User: How does an antibody grip a helical surface where greasy side chains lie among acids and amides? The target is a DUF4406 domain-containing protein from an unclassified Flavobacterium, and the binder is an Fv.

Target: MKQSIYIAGKVTGLDFEEVTAKFQEAETMLLEQNWKTIVNPIKLINNPAEEWHTAMEKCLAALTNCEAIYMLPCSVDSPGAKLELQFAMDNNIDIYYELENLEVEPEIL

Starting design: VH: QVQLQQPGAELVKPGASVKLSCKASGYTFTSSLINWVKQRPGQGLEWIGNVNPKRGRTNYNEKFKNKATLTVDTSSSTAYMQLSSLTSDDSAFYYCVREYILIFEYWGQGTLVTVSA VL: EIVMTQAAPSVPVTPGESVSISCRSSKSFGADFSYFGLNWFLQRPGQSPQLLIYRMSIRYSGVPDRFSGSGSETAFTLRTSRVEAEDVGVYYCMQTLQGVATFGSGTKLELK

Predicted starting complex, target first:
Amino acid sequence: MKQSIYIAGKVTGLDFEEVTAKFQEAETMLLEQNWKTIVNPIKLINNPAEEWHTAMEKCLAALTNCEAIYMLPCSVDSPGAKLELQFAMDNNIDIYYELENLEVEPEIL
Amino acid sequence: QVQLQQPGAELVKPGASVKLSCKASGYTFTSSLINWVKQRPGQGLEWIGNVNPKRGRTNYNEKFKNKATLTVDTSSSTAYMQLSSLTSDDSAFYYCVREYILIFEYWGQGTLVTVSA
Amino acid sequence: EIVMTQAAPSVPVTPGESVSISCRSSKSFGADFSYFGLNWFLQRPGQSPQLLIYRMSIRYSGVPDRFSGSGSETAFTLRTSRVEAEDVGVYYCMQTLQGVATFGSGTKLELK
């Protein structure tokens, strides 16, 4: 059963309103796919001026409680998303990628 | 309150196998990785591998892939490491360690395995 | 493959002295990745290792404030000021990224 999923993507250096909308769209789609708990880091941090290490600590604490991570296409250029992806691989968290058809290829360890 | 309980010692014969236990208490067992670490007397620390108790998935140091087998029993909150085909090189302390978000926070007291004819 | 090098196998010190212990990783994943995965441990004689520093520089609960950590992408330093007898033991650095944990070779702190 789909329980908990964390949304990863690029935040730093982008317009906050555009980032918020992008993550909200992903959250809405994951709700429609019957994920019980969706962790949206924009809502989790809710402070665009928060220091990066402090924000990342909170994000990793939330991610470690999730069974899956959902990688937005923009994550390829995000140091934070790359760290979250590596953490997910190291901790056997299922990895989903946003694709054109919303089909995700999980990396099962 | 967090504790990882390990037996103090195991005496085993060459060629045999031994199964070491690590009983966790004081936290949600499935919330963290359990790592295993080898230390020969008077020597440094060597990572063996880890297990994710939530899914039973494992990662191994390549050096130990054919020596160690890591398992869990979530009903008893216990992690296990089986060491096979024992030799004198396997005589060491073996620690279990709780890892929370890349932090080796809590260490068991270690089990001294002695391989002796 | 990551190798963690502690160049000094032992450091003799006089009580009350300040000492620094160095650690270097053979591979860089960027300063931010190193920050999250870098731990320091003290193993006192006859005991299991205990966590001193995590996130490169944050003291674990109950660790005296005379201990501090710092570093960059591949070079890390543990410092203790006003060394006490209870600080005797072996200090290990460790990095936990890339699906493995890698310990340094250890630096023994000895009182003269």

Expert: It has to cover the nonpolar groups while giving polar ones partners to replace the water they lose. All structures and binding changes here are computed predictions, not measurements. Numbering is sequential along each chain; binder residues carry VH or VL, and unprefixed residues are the target's.

At the start, VL F36 and VH I101 lie against the target's helices, VL R55 pairs with E57, and VH CDR2 meets the region around N92.

User: What does VL D32E do?

Expert: Predicted binding is improved, and this candidate becomes the running best. The CDR1 aspartate rests against W52, while glutamate reaches P79 as well. The charge is the same, so the extra methylene probably supplies useful reach.

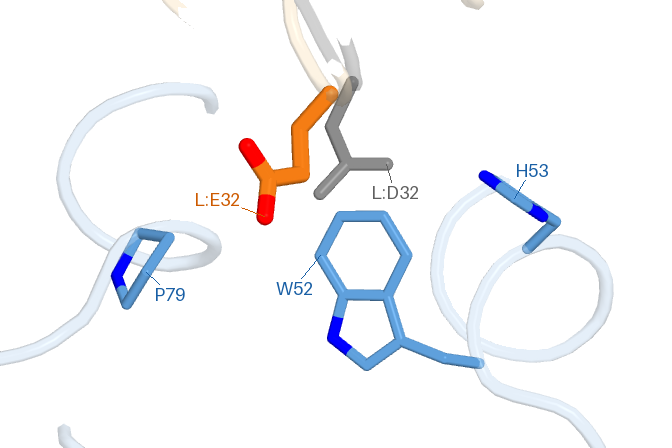
VL D32E beside W52, H53 and P79, with the old side chain gray, the new one orange and target residues blue. Only one of the repeated predictions is pictured each time, with dashes for its possible hydrogen bonds; the text follows the consensus of the predictions, so the two can differ.

User: And VH N52D?

Expert: The swap is predicted to be harmful. This CDR2 asparagine hydrogen-bonds to N92 and the backbone of N91, whereas aspartate only grazes N91. The VH R55 salt bridge to D94 and VH L102 packing against F87 also go. The site likely needs the amide's hydrogen-bond donor.

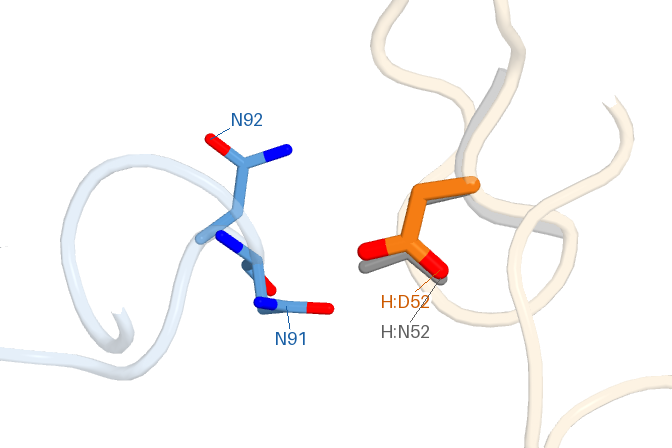
VH N52D beside N91 and N92.

User: What about VL F33L?

Expert: Predicted binding is reduced. The CDR1 ring touches L83 and Q86, but leucine keeps only L83. VL R55 gains packing against E57, while VH N52 loses its bond to N92 and VH L102 leaves F87, so the cost may be spread across the interface.

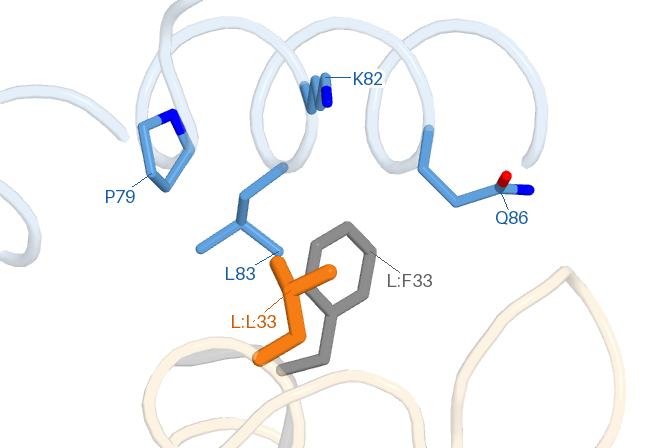
VL F33L with P79, K82, L83 and Q86.

User: How does VH I101S fare?

Expert: It is predicted to be very harmful. This CDR3 isoleucine nestles among L60, A61, T64 and F87; with serine, the complex cannot be placed reliably. A small polar group probably leaves that largely nonpolar patch uncovered.

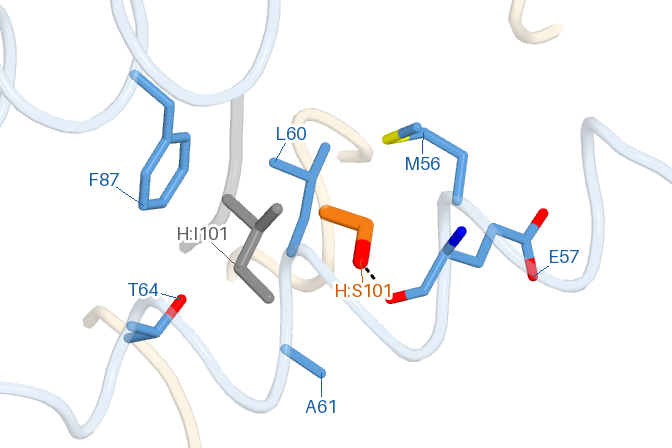
VH I101S among L60, A61, T64 and F87.

User: And VH I101F?

Expert: Predicted binding is greatly reduced, again without a dependable arrangement to inspect. Phenylalanine is hydrophobic too, which suggests that the patch needs isoleucine's compact, branched shape as well as its greasiness.

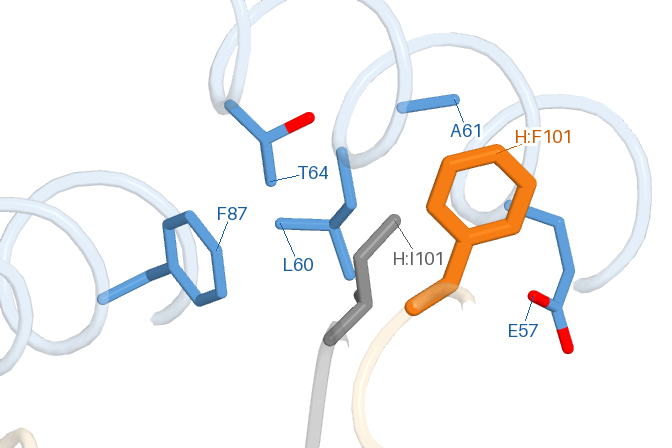
VH I101F among L60, A61, T64 and F87.

User: What happens with VL L97F?

Expert: Predicted binding is essentially unchanged, and the running best keeps leucine. Neither side chain makes lasting contact from this CDR3 position, which may be why the ring is tolerated.

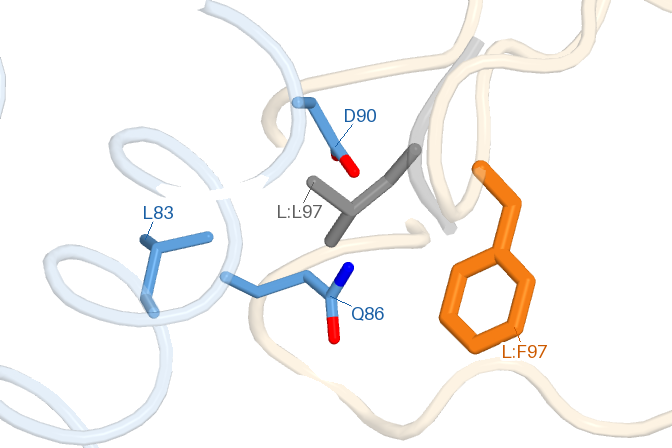
VL L97F with L83, Q86 and D90.

User: What about VL R55H?

Expert: This candidate's predicted binding is sharply reduced. Histidine still touches E57 from CDR2, but arginine's salt bridge disappears, as does the VH N52 bond to N92. Shorter and mostly neutral, histidine is presumably a poor partner for the acid.

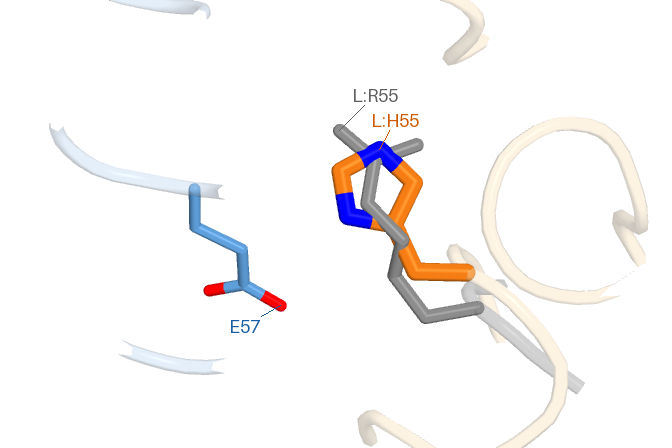
VL R55H beside E57.

User: And VL R55N?

Expert: It is predicted to be severely harmful, and no trustworthy binding geometry emerges. Asparagine cannot form the salt bridge either, so both swaps point to a need for a long, positive side chain opposite E57.

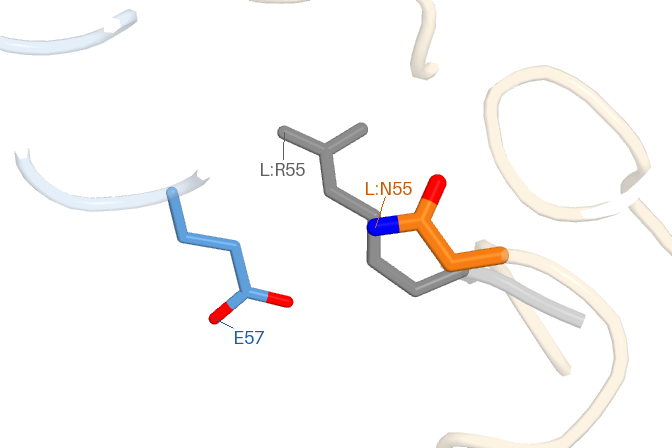
VL R55N beside E57.

User: What does VL F33E do?

Expert: Predicted binding is reduced. The ring's packing against L83 and Q86 dwindles to a faint touch on L83. A carboxylate may be costly beside that nonpolar side chain.

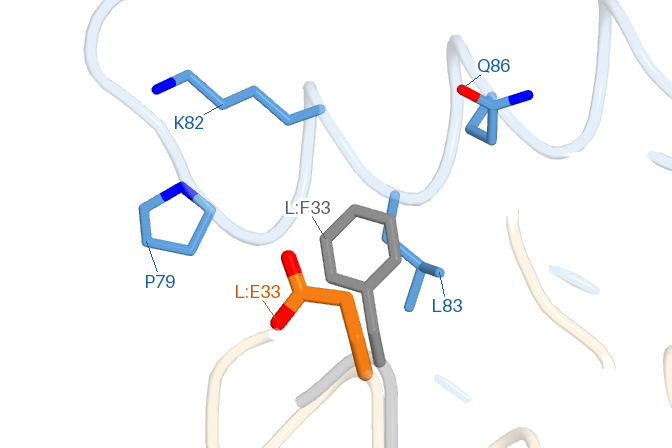
VL F33E with P79, K82, L83 and Q86.

User: How about VL F36K?

Expert: The swap is predicted to be highly harmful. This CDR1 phenylalanine sits among W52, H53, M56, E57, L60 and L83, and with lysine the docking becomes uncertain. A flexible, charged chain probably cannot replace a broad ring in such greasy surroundings, even with E57 nearby.

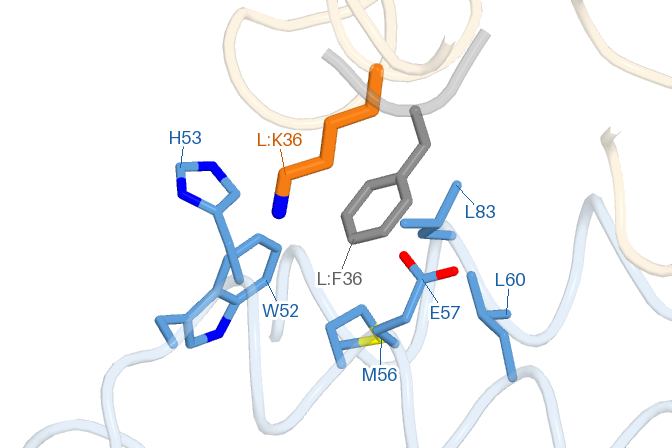
VL F36K laid onto the earlier design's pose, with W52, H53, M56, E57, L60 and L83.

User: And VH R55Y?

Expert: Predicted binding is greatly reduced. This CDR2 arginine bonds to the N92 backbone and forms a salt bridge with D94. Tyrosine instead leans on E67 and bonds to its backbone, while VH N52 loses its bond to N92. The new contacts apparently cannot make up for losing a cation near these acids.

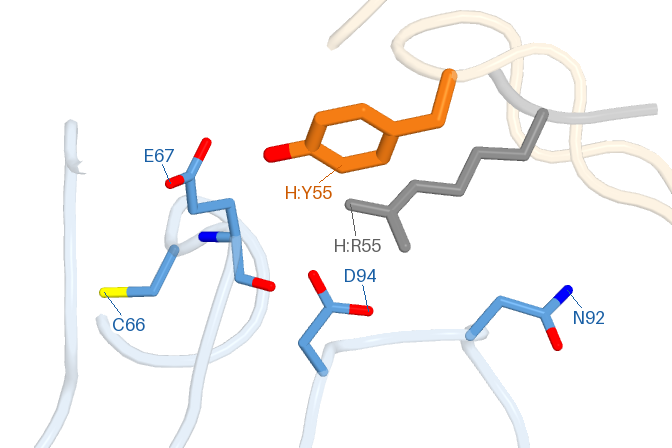
VH R55Y with C66, E67, N92 and D94.

User: What comes of VL L97H?

Expert: It is predicted to be harmful. Leucine has no persistent contact, and histidine merely brushes Q86. Since phenylalanine is tolerated, the position may prefer nonpolar groups, though the contacts explain little.

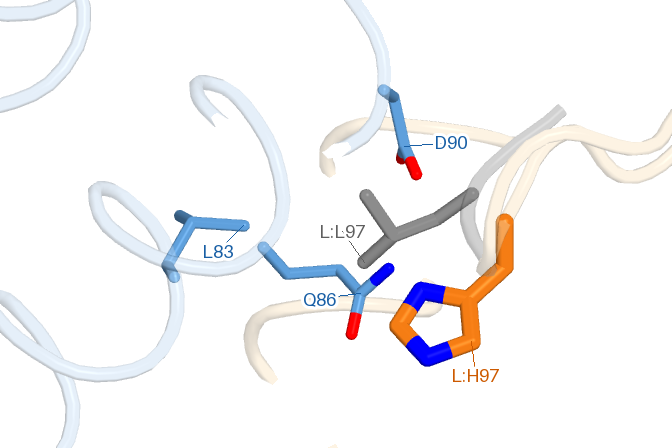
VL L97H with L83, Q86 and D90.

User: What about VH T58A?

Expert: It is predicted to be helpful, and joins VL D32E in the running best. Neither threonine nor alanine steadily touches the target, so contacts do not explain the gain. An effect on the shape of CDR2 is possible.

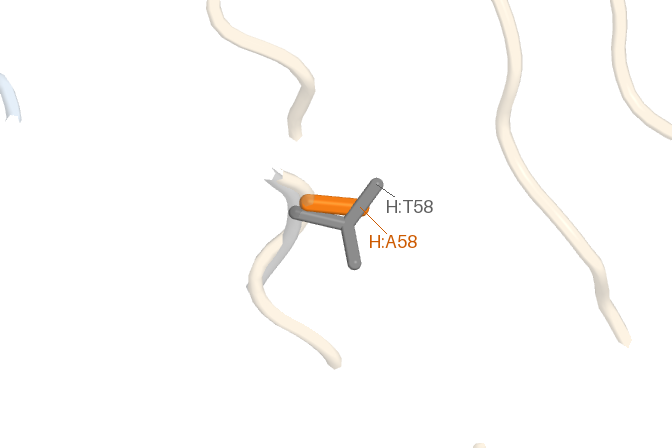
VH T58A, with no target residue close enough to draw.

User: And VH R55P?

Expert: Predicted binding is much reduced. Proline stays against N92 but gives up the backbone hydrogen bond and the D94 salt bridge, and VH L102 leaves F87. As with tyrosine, the missing guanidinium is a likely cause; proline may also strain the loop.

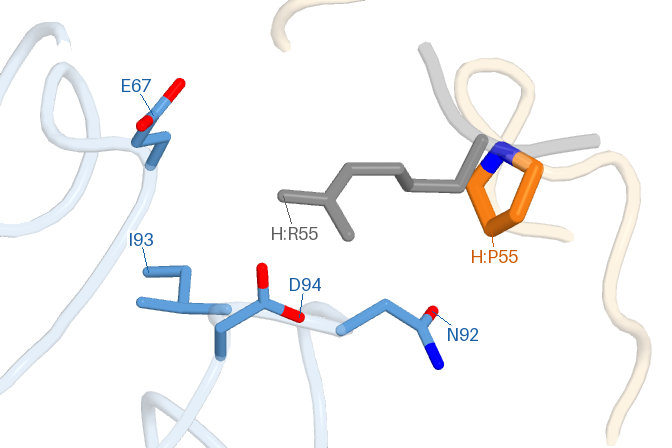
VH R55P with E67, N92, I93 and D94.

User: How does VL F33N fare?

Expert: Predicted binding is improved, making this candidate the running best. Asparagine only skims L83 and Q86, where the ring makes firm contact. Elsewhere, VH K54 gains a bond to the N65 backbone, VH R55 meets E67 and VL L97 meets Q86, while VH N52 loses its bond to N92 and VL Q98 leaves Q86.

A small, neutral, polar residue may let the interface resettle in a way leucine and glutamate do not. Those candidates lack VH T58A, however, so the comparison is imperfect.

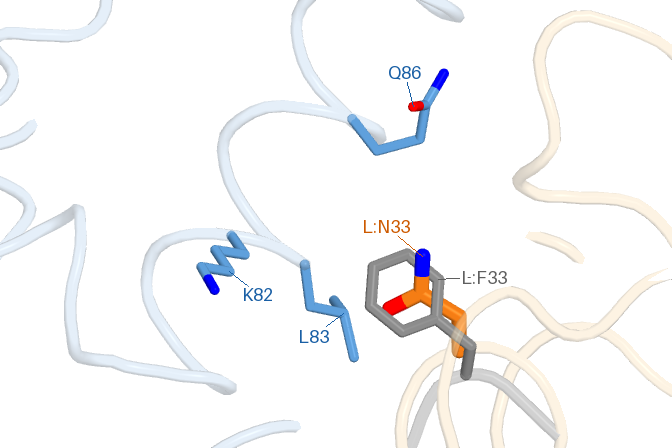
VL F33N with K82, L83 and Q86.

User: What does VL T96A do?

Expert: The swap is predicted to be harmful. Neither residue holds the target from this CDR3 position. VH N52 regains its bond to N92, but VH K54 loses N65, VH R55 loses its packing against E67, and VH L102 loses F87. Threonine may support the interface indirectly.

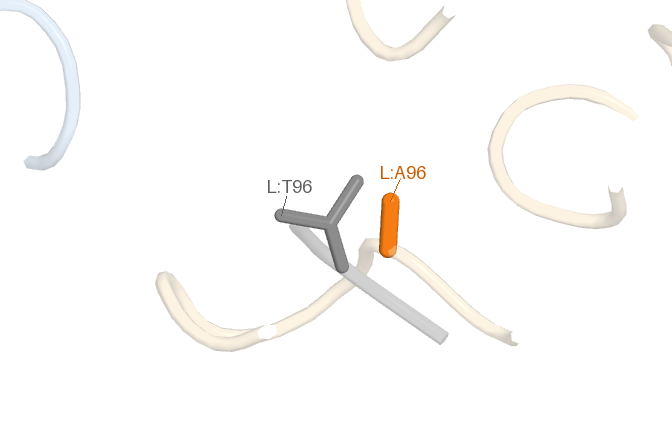
VL T96A, with no target residue close enough to draw.

User: And VL G99S?

Expert: Predicted binding is reduced. The CDR3 glycine's backbone hydrogen-bonds to D90, whereas serine scarcely reaches Q86 and D90. VL N33 gains a bond to the P79 backbone and packing against L83, but VH I101 loses T64, and VL L97 loses L83 and Q86. Glycine probably permits a backbone shape that a side chain disturbs.

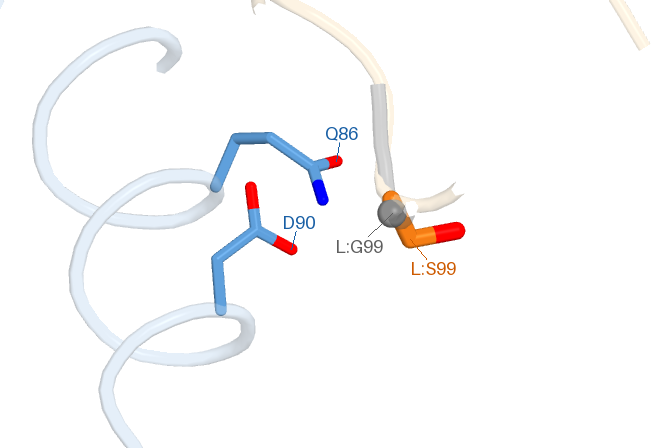
VL G99S beside Q86 and D90.

User: Which design is best overall?

Expert: The one carrying VL D32E, VH T58A and VL F33N. Its predicted binding is greatly improved over the start, and its interface is modelled with confidence.

Final design: VH: QVQLQQPGAELVKPGASVKLSCKASGYTFTSSLINWVKQRPGQGLEWIGNVNPKRGRANYNEKFKNKATLTVDTSSSTAYMQLSSLTSDDSAFYYCVREYILIFEYWGQGTLVTVSA VL: EIVMTQAAPSVPVTPGESVSISCRSSKSFGAENSYFGLNWFLQRPGQSPQLLIYRMSIRYSGVPDRFSGSGSETAFTLRTSRVEAEDVGVYYCMQTLQGVATFGSGTKLELK

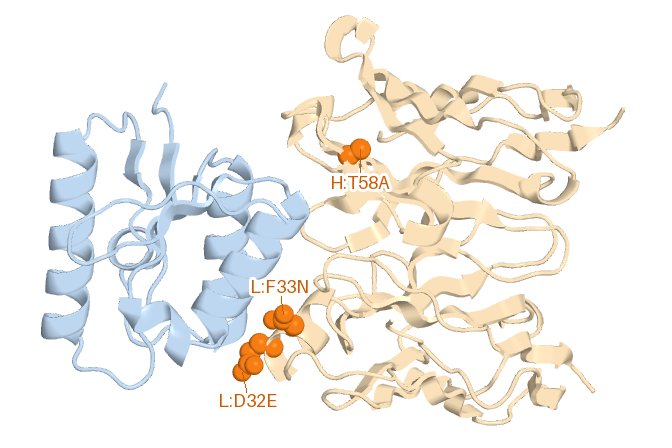
The whole final complex, with the target pale blue, the binder pale orange, and VL D32E, VH T58A and VL F33N as orange spheres.

User: What does this target want from a binder?

Expert: The predictions favor a fitted hydrophobic center: an aromatic ring at VL F36 and a branched aliphatic chain at VH I101. Around it, they favor VL R55 for the E57 salt bridge, an amide at VH N52 for the N91 backbone, and VL G99 for its backbone bond to D90. VH R55 matters too, although in the final design it bonds to the E67 and N92 backbones rather than pairing with D94.

They also prefer the longer acid at VL E32, a small neutral amide at VL N33, a nonpolar residue at VL L97 and, away from direct contact, VH A58 and VL T96. They disfavor polar groups in the center, a bulky ring in place of VH I101, acids in place of VH N52 or VL N33, and the loss of either VH R55 or VL R55.